Side-chain changes in a nanobody designed against FabZ

The target is the 3-hydroxyacyl-[acyl-carrier-protein] dehydratase FabZ from Streptomycetaceae.

Target sequence: MNPEFRITSVIPHRHPALLVDRLGEVEPGKHLTAYKAVSVAEPAYRGLAQGAAQEYAYPASMMLESWAQAALLLACWERPNPDVRTGQVTLGAGVRDARVLGSVYPGSVLVHEVTLVRDLGDTVVTRGSSSVDGRRVLEVEQLTFALRPAAELESLAEAAVLASP

Starting nanobody, numbered sequentially along the chain: QVQLQESGGGLVQPGGSLRLSCAASGTRISRSAVGWYRQAPGKERELVASISFLGFKEYAESVEGRFTISRDNVKNTLYLQMNSLKPEDTAMYYCRDYNRGSWGQGTQVTVSS

A model of the two together, with the target as the first chain:
């Protein structure tokens, strides 16, 4: 295992759902920088018509999802959740005031900056931004995660939803 | 394997409404970024609306205020409510799962002038 690649030791996302490529600086409980290289080979671009530059803009929903994984990395840094069947399970939460400020195209590297706002144990609040070449393309005022023990969620429906590929 | 099946298209007068559905199998909509695209004859396919697994919604400027994307995680179905339809909304509408890169076959929406 590459000791520099800790992402899959902290969060459960795997290909093709894993959207963070490497970590920058990590200040546990405070701040995290992460990177996502945007490639034309990604499933998000499958089946697009030739010649339409706008169709190659990285979808805003995928950009937010990539940022949310960086946020989850910070939230779970000191309580890793690499397997949805054990430990803490991340439940869906809310996003508030997410704004897309620009388009991102293949060949770009998204730089995610995440700040931890509050850690209430079972609820973690984050905020931050994403940039390409120093220009902000995404701002997230608040993204909240709910964290619950896997044993508490032994309802088959809840576990099956979170474990889906 | 992911399968996406759209329904709910049809012929409608200007000012009318339609609700498109996209039934998914082989994937969980609750764990994916999903969206609606459209393609008019002679035009490029364009994003209409998308929703992240966390509920963040995005709309094309041309449809904002008129269209609403939503999903039902129990039925594993994505919806597009289209109100105040205009002739320029005439297109084939496609459902997409971004994480898998899957497309549906499309449903035709025609708004007669």
């Amino acid at each position: 295992m590459n000791p520099e690649f800790r992402i899959t030791s902290v969060i459960p996302h795997r290909h093709p759902a894993l959207l963070v490529d490497r970590l920058g600086e990590v200040e546990p409980g405070k701040h995290l920088t992460a990177y996502k290289a945007v490639s034309v080979a990604e499933p998000a671009y499958r089946g697009l018509a030739q010649g339409a530059a706008q169709e190659y803009a990285y979808p805003a929903s995928m950009m937010l999802e990539s940022w949310a994984q960086a946020a989850l990395l910070l939230a779970c840094w000191e309580r890793p959740n690499p397997d949805v069947r054990t430990g803490q399970v991340t439940l869906g939460a809310g996003v508030r005031d997410a704004r897309v400020l620009g388009s991102v195209y293949p060949g770009s590297v998204l730089v995610h900056e995440v700040t931890l706002v509050r850690d209430l144990g079972d609820t973690v609040v984050t905020r931050g931004s994403s940039s390409v070449d120093g220009r902000r393309v995404l701002e997230v005022e608040q993204l909240t995660f709910a964290l619950r023990p896997a044993a508490e969620l032994e309802s088959l429906a809840e576990a099956a939803v979170l474990a889906s590929p | 394997q992911v399968q996406l099946q759209e329904s709910g298209g049809g012929l409608v007068q200007p000012g009318g409404s339609l609700r498109l559905s996209c039934a998914a199998s082989g994937t969980r909509i609750s764990r994916s970024a999903v969206g609606w695209y459209r393609q008019a004859p002679g035009k490029e396919r364009e994003l209409v609306a998308s929703i992240s697994f966390l509920g963040f919604k995005e709309y094309a400027e041309s449809v904002e205020g008129r269209f609403t994307i939503s999903r039902d995680n129990v039925k594993n179905t994505l919806y597009l409510q289209m109100n105040s339809l205009k002739p320029e909304d005439t297109a084939m509408y496609y459902c997409r799962d971004y994480n898998r890169g899957s497309w549906g076959q499309g449903t035709q929406v025609t708004v007669s002038s």

All structures and effects described here come from computed predictions, not from measurements.

The first variant, Y98→L in the binder's CDR3, ranks better than the start and becomes the best design so far. Leucine keeps tyrosine's contacts with target P59 and M62, and binder W103 gains one with target G47. This nonpolar patch apparently needs neither the ring nor the hydroxyl.

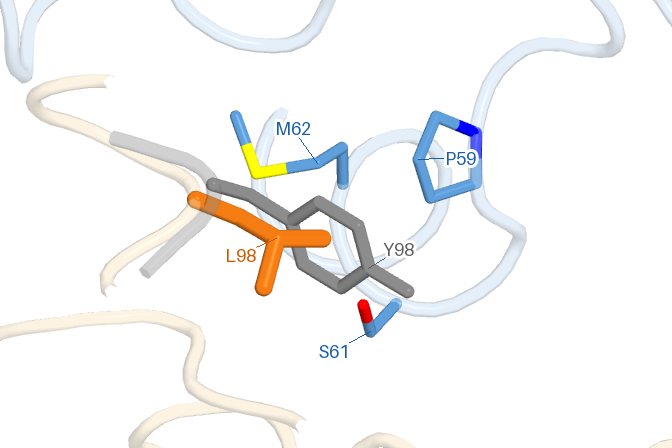
Y98→L beside target P59, S61 and M62, with the old side chain gray, the new one orange and target residues blue. Dashes in these pictures mark polar contacts in a single prediction; the text goes by what most predictions agree on, which may be fewer bonds.

Combining S50→T in CDR2 with G101→D in CDR3 is predicted to be very harmful. S50 had hydrogen-bonded to target S61, and G101 had grazed target P43 and R46. The variant cannot be placed reliably on the target, and either change could be responsible.

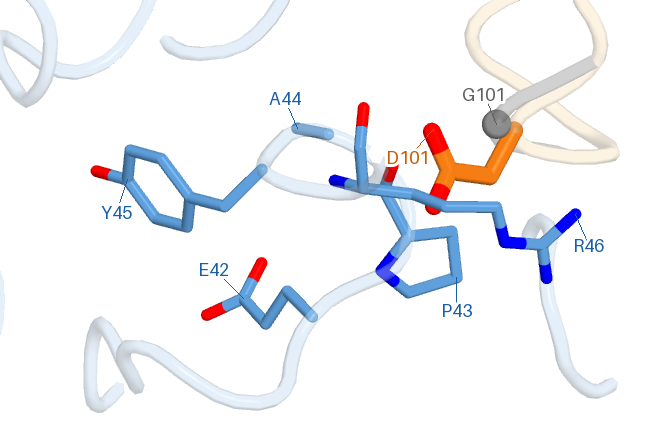
G101→D, laid onto the earlier design's pose, near target P43, A44 and R46.

With R31→I in CDR1 and S52→Y in CDR2, the design ranks about the same, and neither change is kept. The binder docks differently, however. Residue 31 leaves target V161 for P12, V84 and T90, with a backbone hydrogen bond to H13, while residue 52 moves from target S61 to M62.

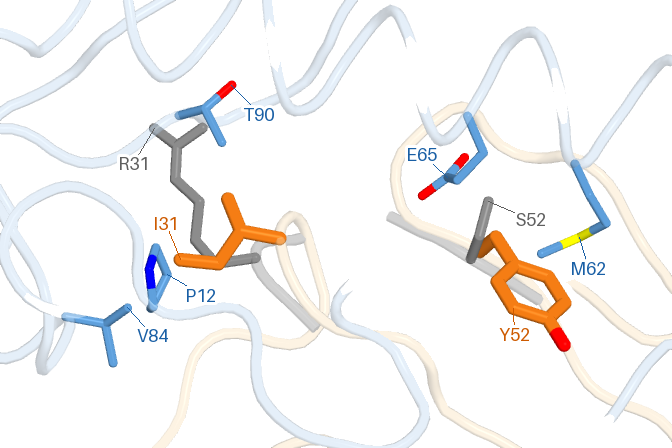
R31→I and S52→Y, with the old binder laid onto the new pose, among target P12, M62, V84 and T90.

R31→T alone is expected to reduce affinity sharply. Arginine had rested against target V161, and with threonine no dependable pose emerges. The long side chain may help hold this orientation by reaching the target's C-terminal stretch.

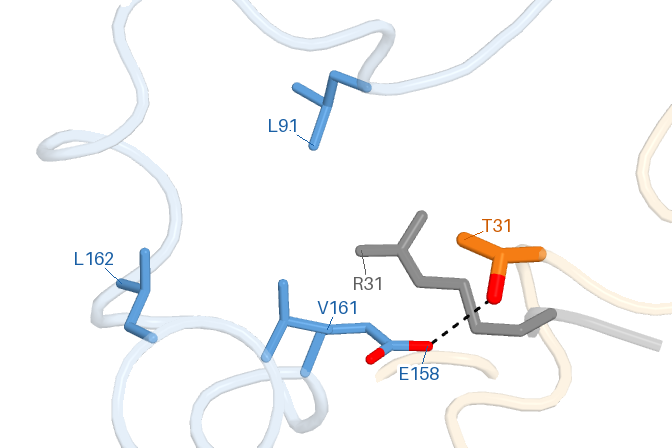
R31→T near target E158, V161 and L162.

The pair L54→V in CDR2 and R96→F in CDR3 ranks higher and is carried forward. Valine gives up target G92, keeps L143 and adds L64, A93 and V95, suggesting a good fit among these nonpolar residues. Phenylalanine still touches target A44 but loses arginine's hydrogen bonds to the backbone of P43, A44 and R46. Nearby, binder G101 gains a backbone hydrogen bond to target R46, and W103 loses target G47. The benefit cannot be assigned to either change alone.

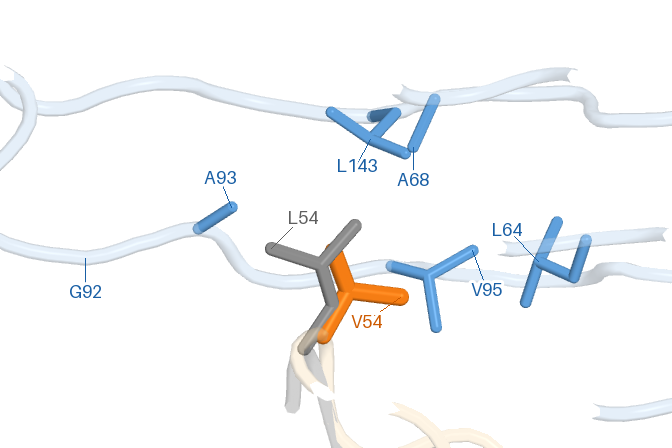
L54→V among target L64, A93, V95 and L143.

A variant with F56→L in CDR2 and R100→N in CDR3 ranks far lower. The F56 ring had lain against target A60, L64, A98 and V100, while binder R100 had touched target P16 and hydrogen-bonded to the backbone of P165. Both replacements are smaller and may fall short of these partners, but the new pose is too uncertain to tell.

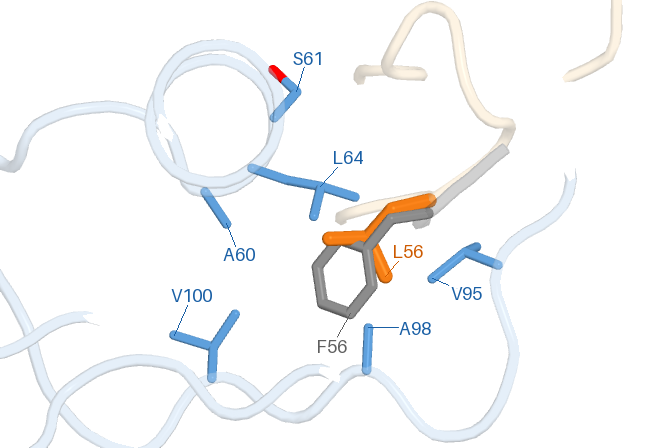
F56→L beside target A60, L64, A98 and V100.

G101→W is predicted to be strongly harmful. Glycine's backbone had bonded to target R46, and the variant finds no convincing placement. There is probably too little room for an indole ring so close to this target loop.

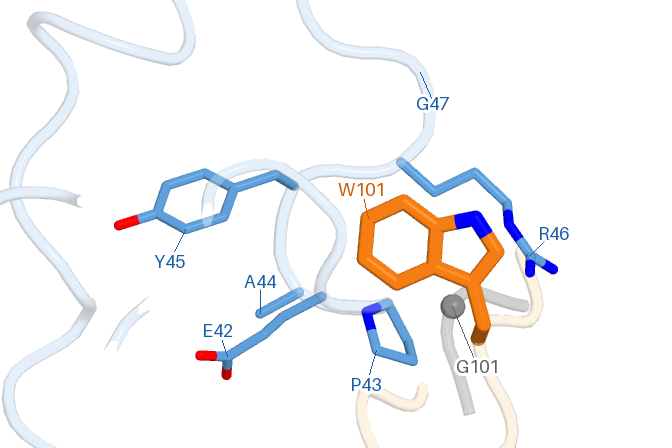
G101→W, laid onto the earlier design's pose, along target E42 to G47.

Shortening a CDR3 side chain through L98→V gives a design that ranks much worse. Leucine had contacted target P59 and M62 and shared a main-chain hydrogen bond with A44. No reliable pose remains, perhaps because the β-branched valine cannot span a patch that both leucine and tyrosine reach.

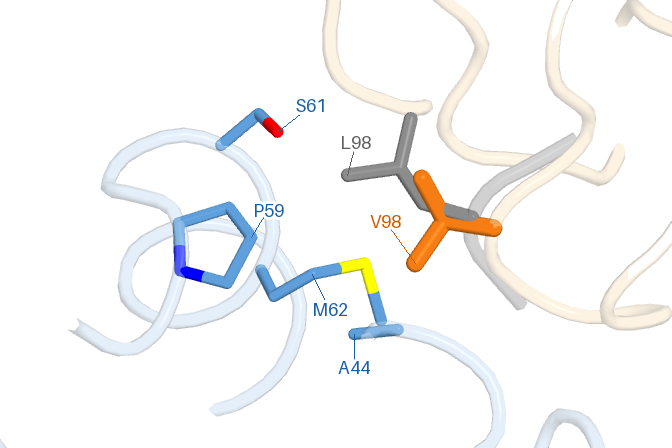
L98→V near target A44, P59 and M62.

Together, S52→D and F96→M are expected to reduce affinity greatly. The new residues keep their respective contacts with target S61 and A44. Elsewhere, binder L98 gains packing against target A44, and F56 loses target V100. These small shifts do not explain so large a drop, although placing aspartate near target E65 may carry an electrostatic cost.

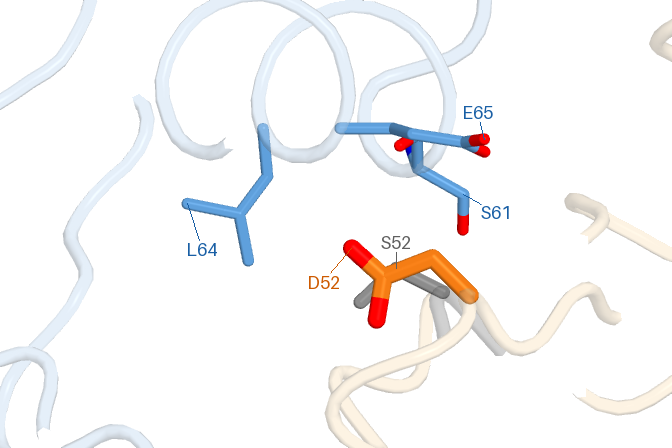
S52→D beside target S61, L64 and E65.

R28→P in CDR1, made with F96→W, ranks far below the best design so far. R28 had touched target V161 and F96 target A44, and the variant's position is now uncertain. Proline could distort the loop, or tryptophan could crowd its site, but the two effects cannot be separated.

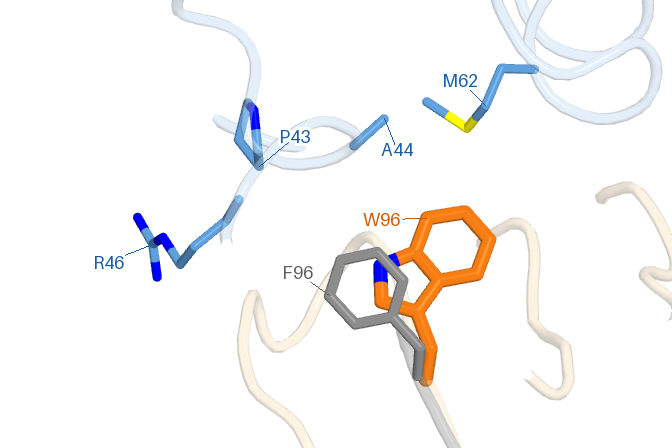
F96→W, laid onto the earlier design's pose, near target P43, A44 and R46.

The single CDR1 change S32→Y ranks much lower. Serine had only brushed target E65, whereas tyrosine reaches target A17. Binder E44 also gains contact with target E55, and binder E58 a hydrogen bond to the backbone of target S61. The added contacts do not account for the decline; the ring may simply be hard to accommodate.

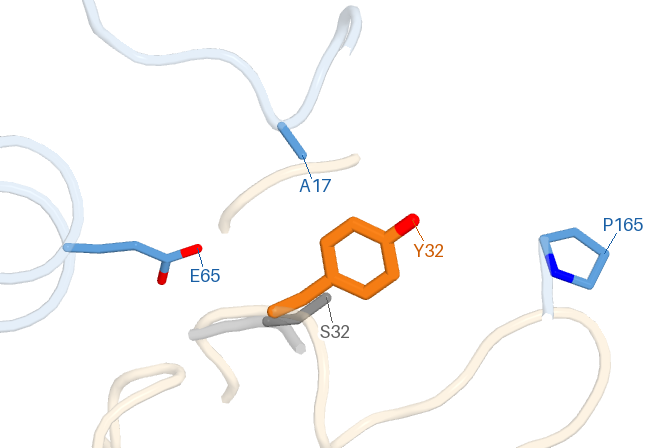
S32→Y with target A17, E65 and P165.

Pairing R31→G with S50→E is predicted to be very harmful. The binder takes a different pose, in which glycine only skims target P12, H13 and T90 and glutamate has no consistent partner. Gone are R31's contacts with target V161 and L162, and S50's hydrogen bond to target S61. Either loss could matter.

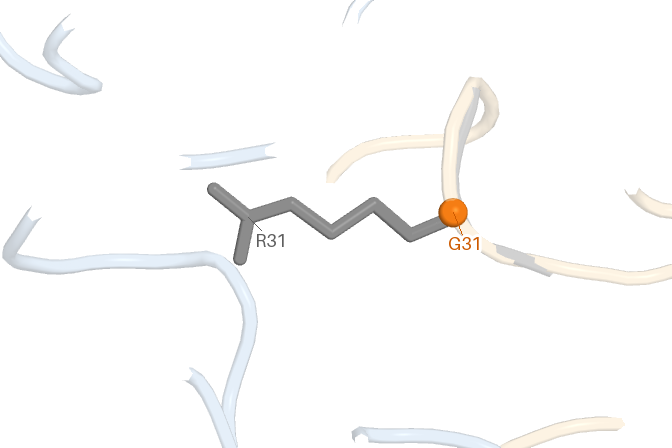
R31→G, with the old binder laid onto the new pose and no target residue close enough to draw.

S32→V is predicted to be harmless but no better, so serine stays. Valine makes the same marginal contact with target E65, while binder A33 loses target M62. The position seems to accept a small side chain, polar or not, more readily than tyrosine.

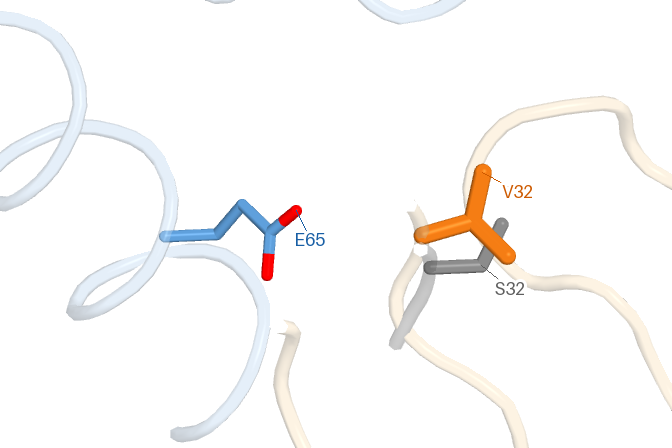
S32→V beside target E65.

With F56→M and the CDR3 change N99→R, the design ranks far worse. F56 had covered the nonpolar patch around target L64, and N99 had touched target M62. No trustworthy pose is found. Flexible methionine may be a poor substitute for the ring, or arginine may be too large for position 99.

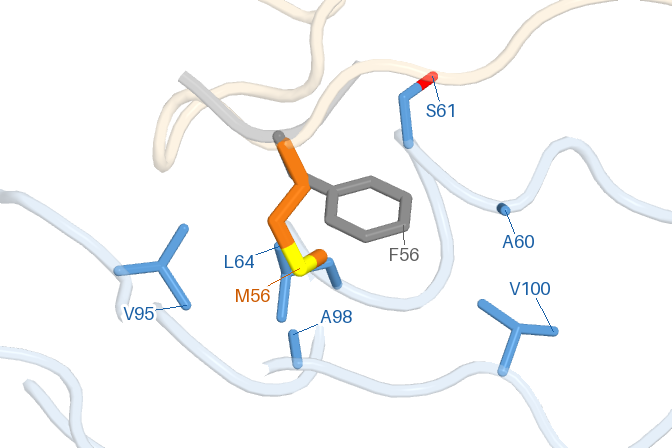
F56→M, laid onto the earlier design's pose, among target A60, L64, A98 and V100.

S32→L with G101→E is expected to reduce affinity substantially. The variant has no well-defined placement, so the fate of S32's faint contact with target E65 and G101's bond to target R46 is unknown. The result fits a need for glycine at 101, as do the aspartate and tryptophan variants, though leucine at 32 may contribute.

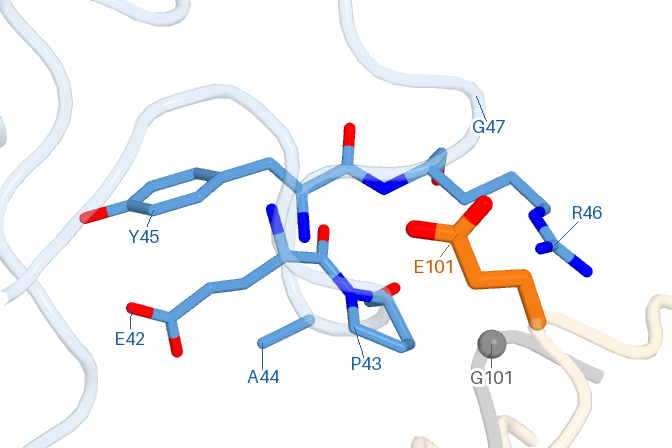
G101→E, laid onto the earlier design's pose, along target E42 to G47.

F53→S in CDR2 with N99→T is expected to enhance affinity greatly, and both changes are kept. Phenylalanine had lain against target E65 and A68, whereas serine hydrogen-bonds to E65 through both backbone and side chain, plausibly a better match for a carboxylate. Residue 99 shifts from target M62 to A17. Binder A33 gains contacts with target S61 and E65, and V54 a main-chain hydrogen bond with target V95. Removing the ring may let CDR2 settle closer, but neither change is tested alone.

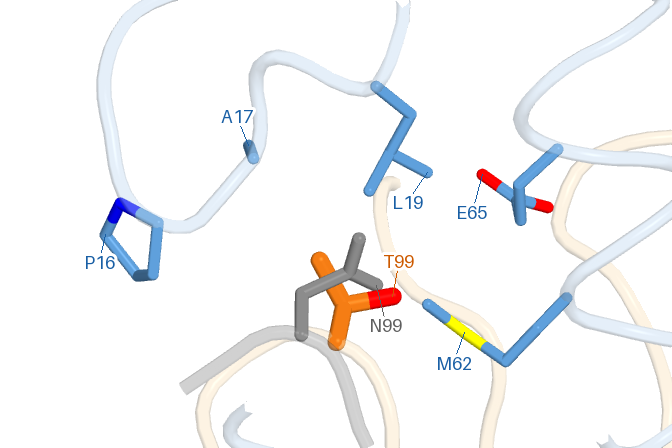
N99→T among target P16, A17, M62 and E65.

This variant is the best overall and ranks far higher than the start, with a confidently predicted interface. It carries F53→S, L54→V, R96→F, Y98→L and N99→T.

Final sequence: QVQLQESGGGLVQPGGSLRLSCAASGTRISRSAVGWYRQAPGKERELVASISSVGFKEYAESVEGRFTISRDNVKNTLYLQMNSLKPEDTAMYYCFDLTRGSWGQGTQVTVSS

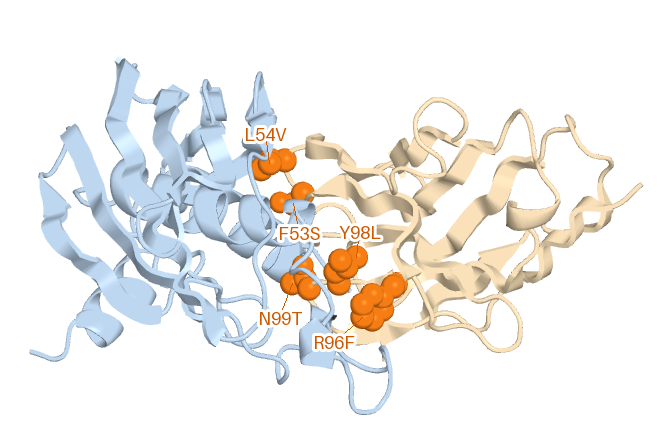
The whole final complex, with the target pale blue, the binder pale orange and side chains that differ from the start as orange spheres.

The predictions favor a binder that holds the target's A60 to E65 helical stretch with CDR2 and CDR3. In CDR2, the best design uses small hydroxyl side chains, with S50 and S52 at target S61 and S53 at target E65. Beside them, a compact nonpolar V54 meets target A93, V95 and L143, and an aromatic F56 covers target A60, L64, A98 and V100. In CDR3, the favored set is F96 on target A44, leucine at 98 on target P59 and M62, a small T99 by target A17, and glycine at 101, whose backbone bonds to target R46.

Single changes argue against valine at binder position 98, bulky rings at 32 and 101, and threonine in place of R31. Indeed, every variant lacking R31 changes or loses its pose. The predictions also disfavor acidic residues at 50, 52 and 101 and loss of the ring at 56, though these lessons, like the preferences at 53, 54, 96 and 99, rest on paired changes and are less certain.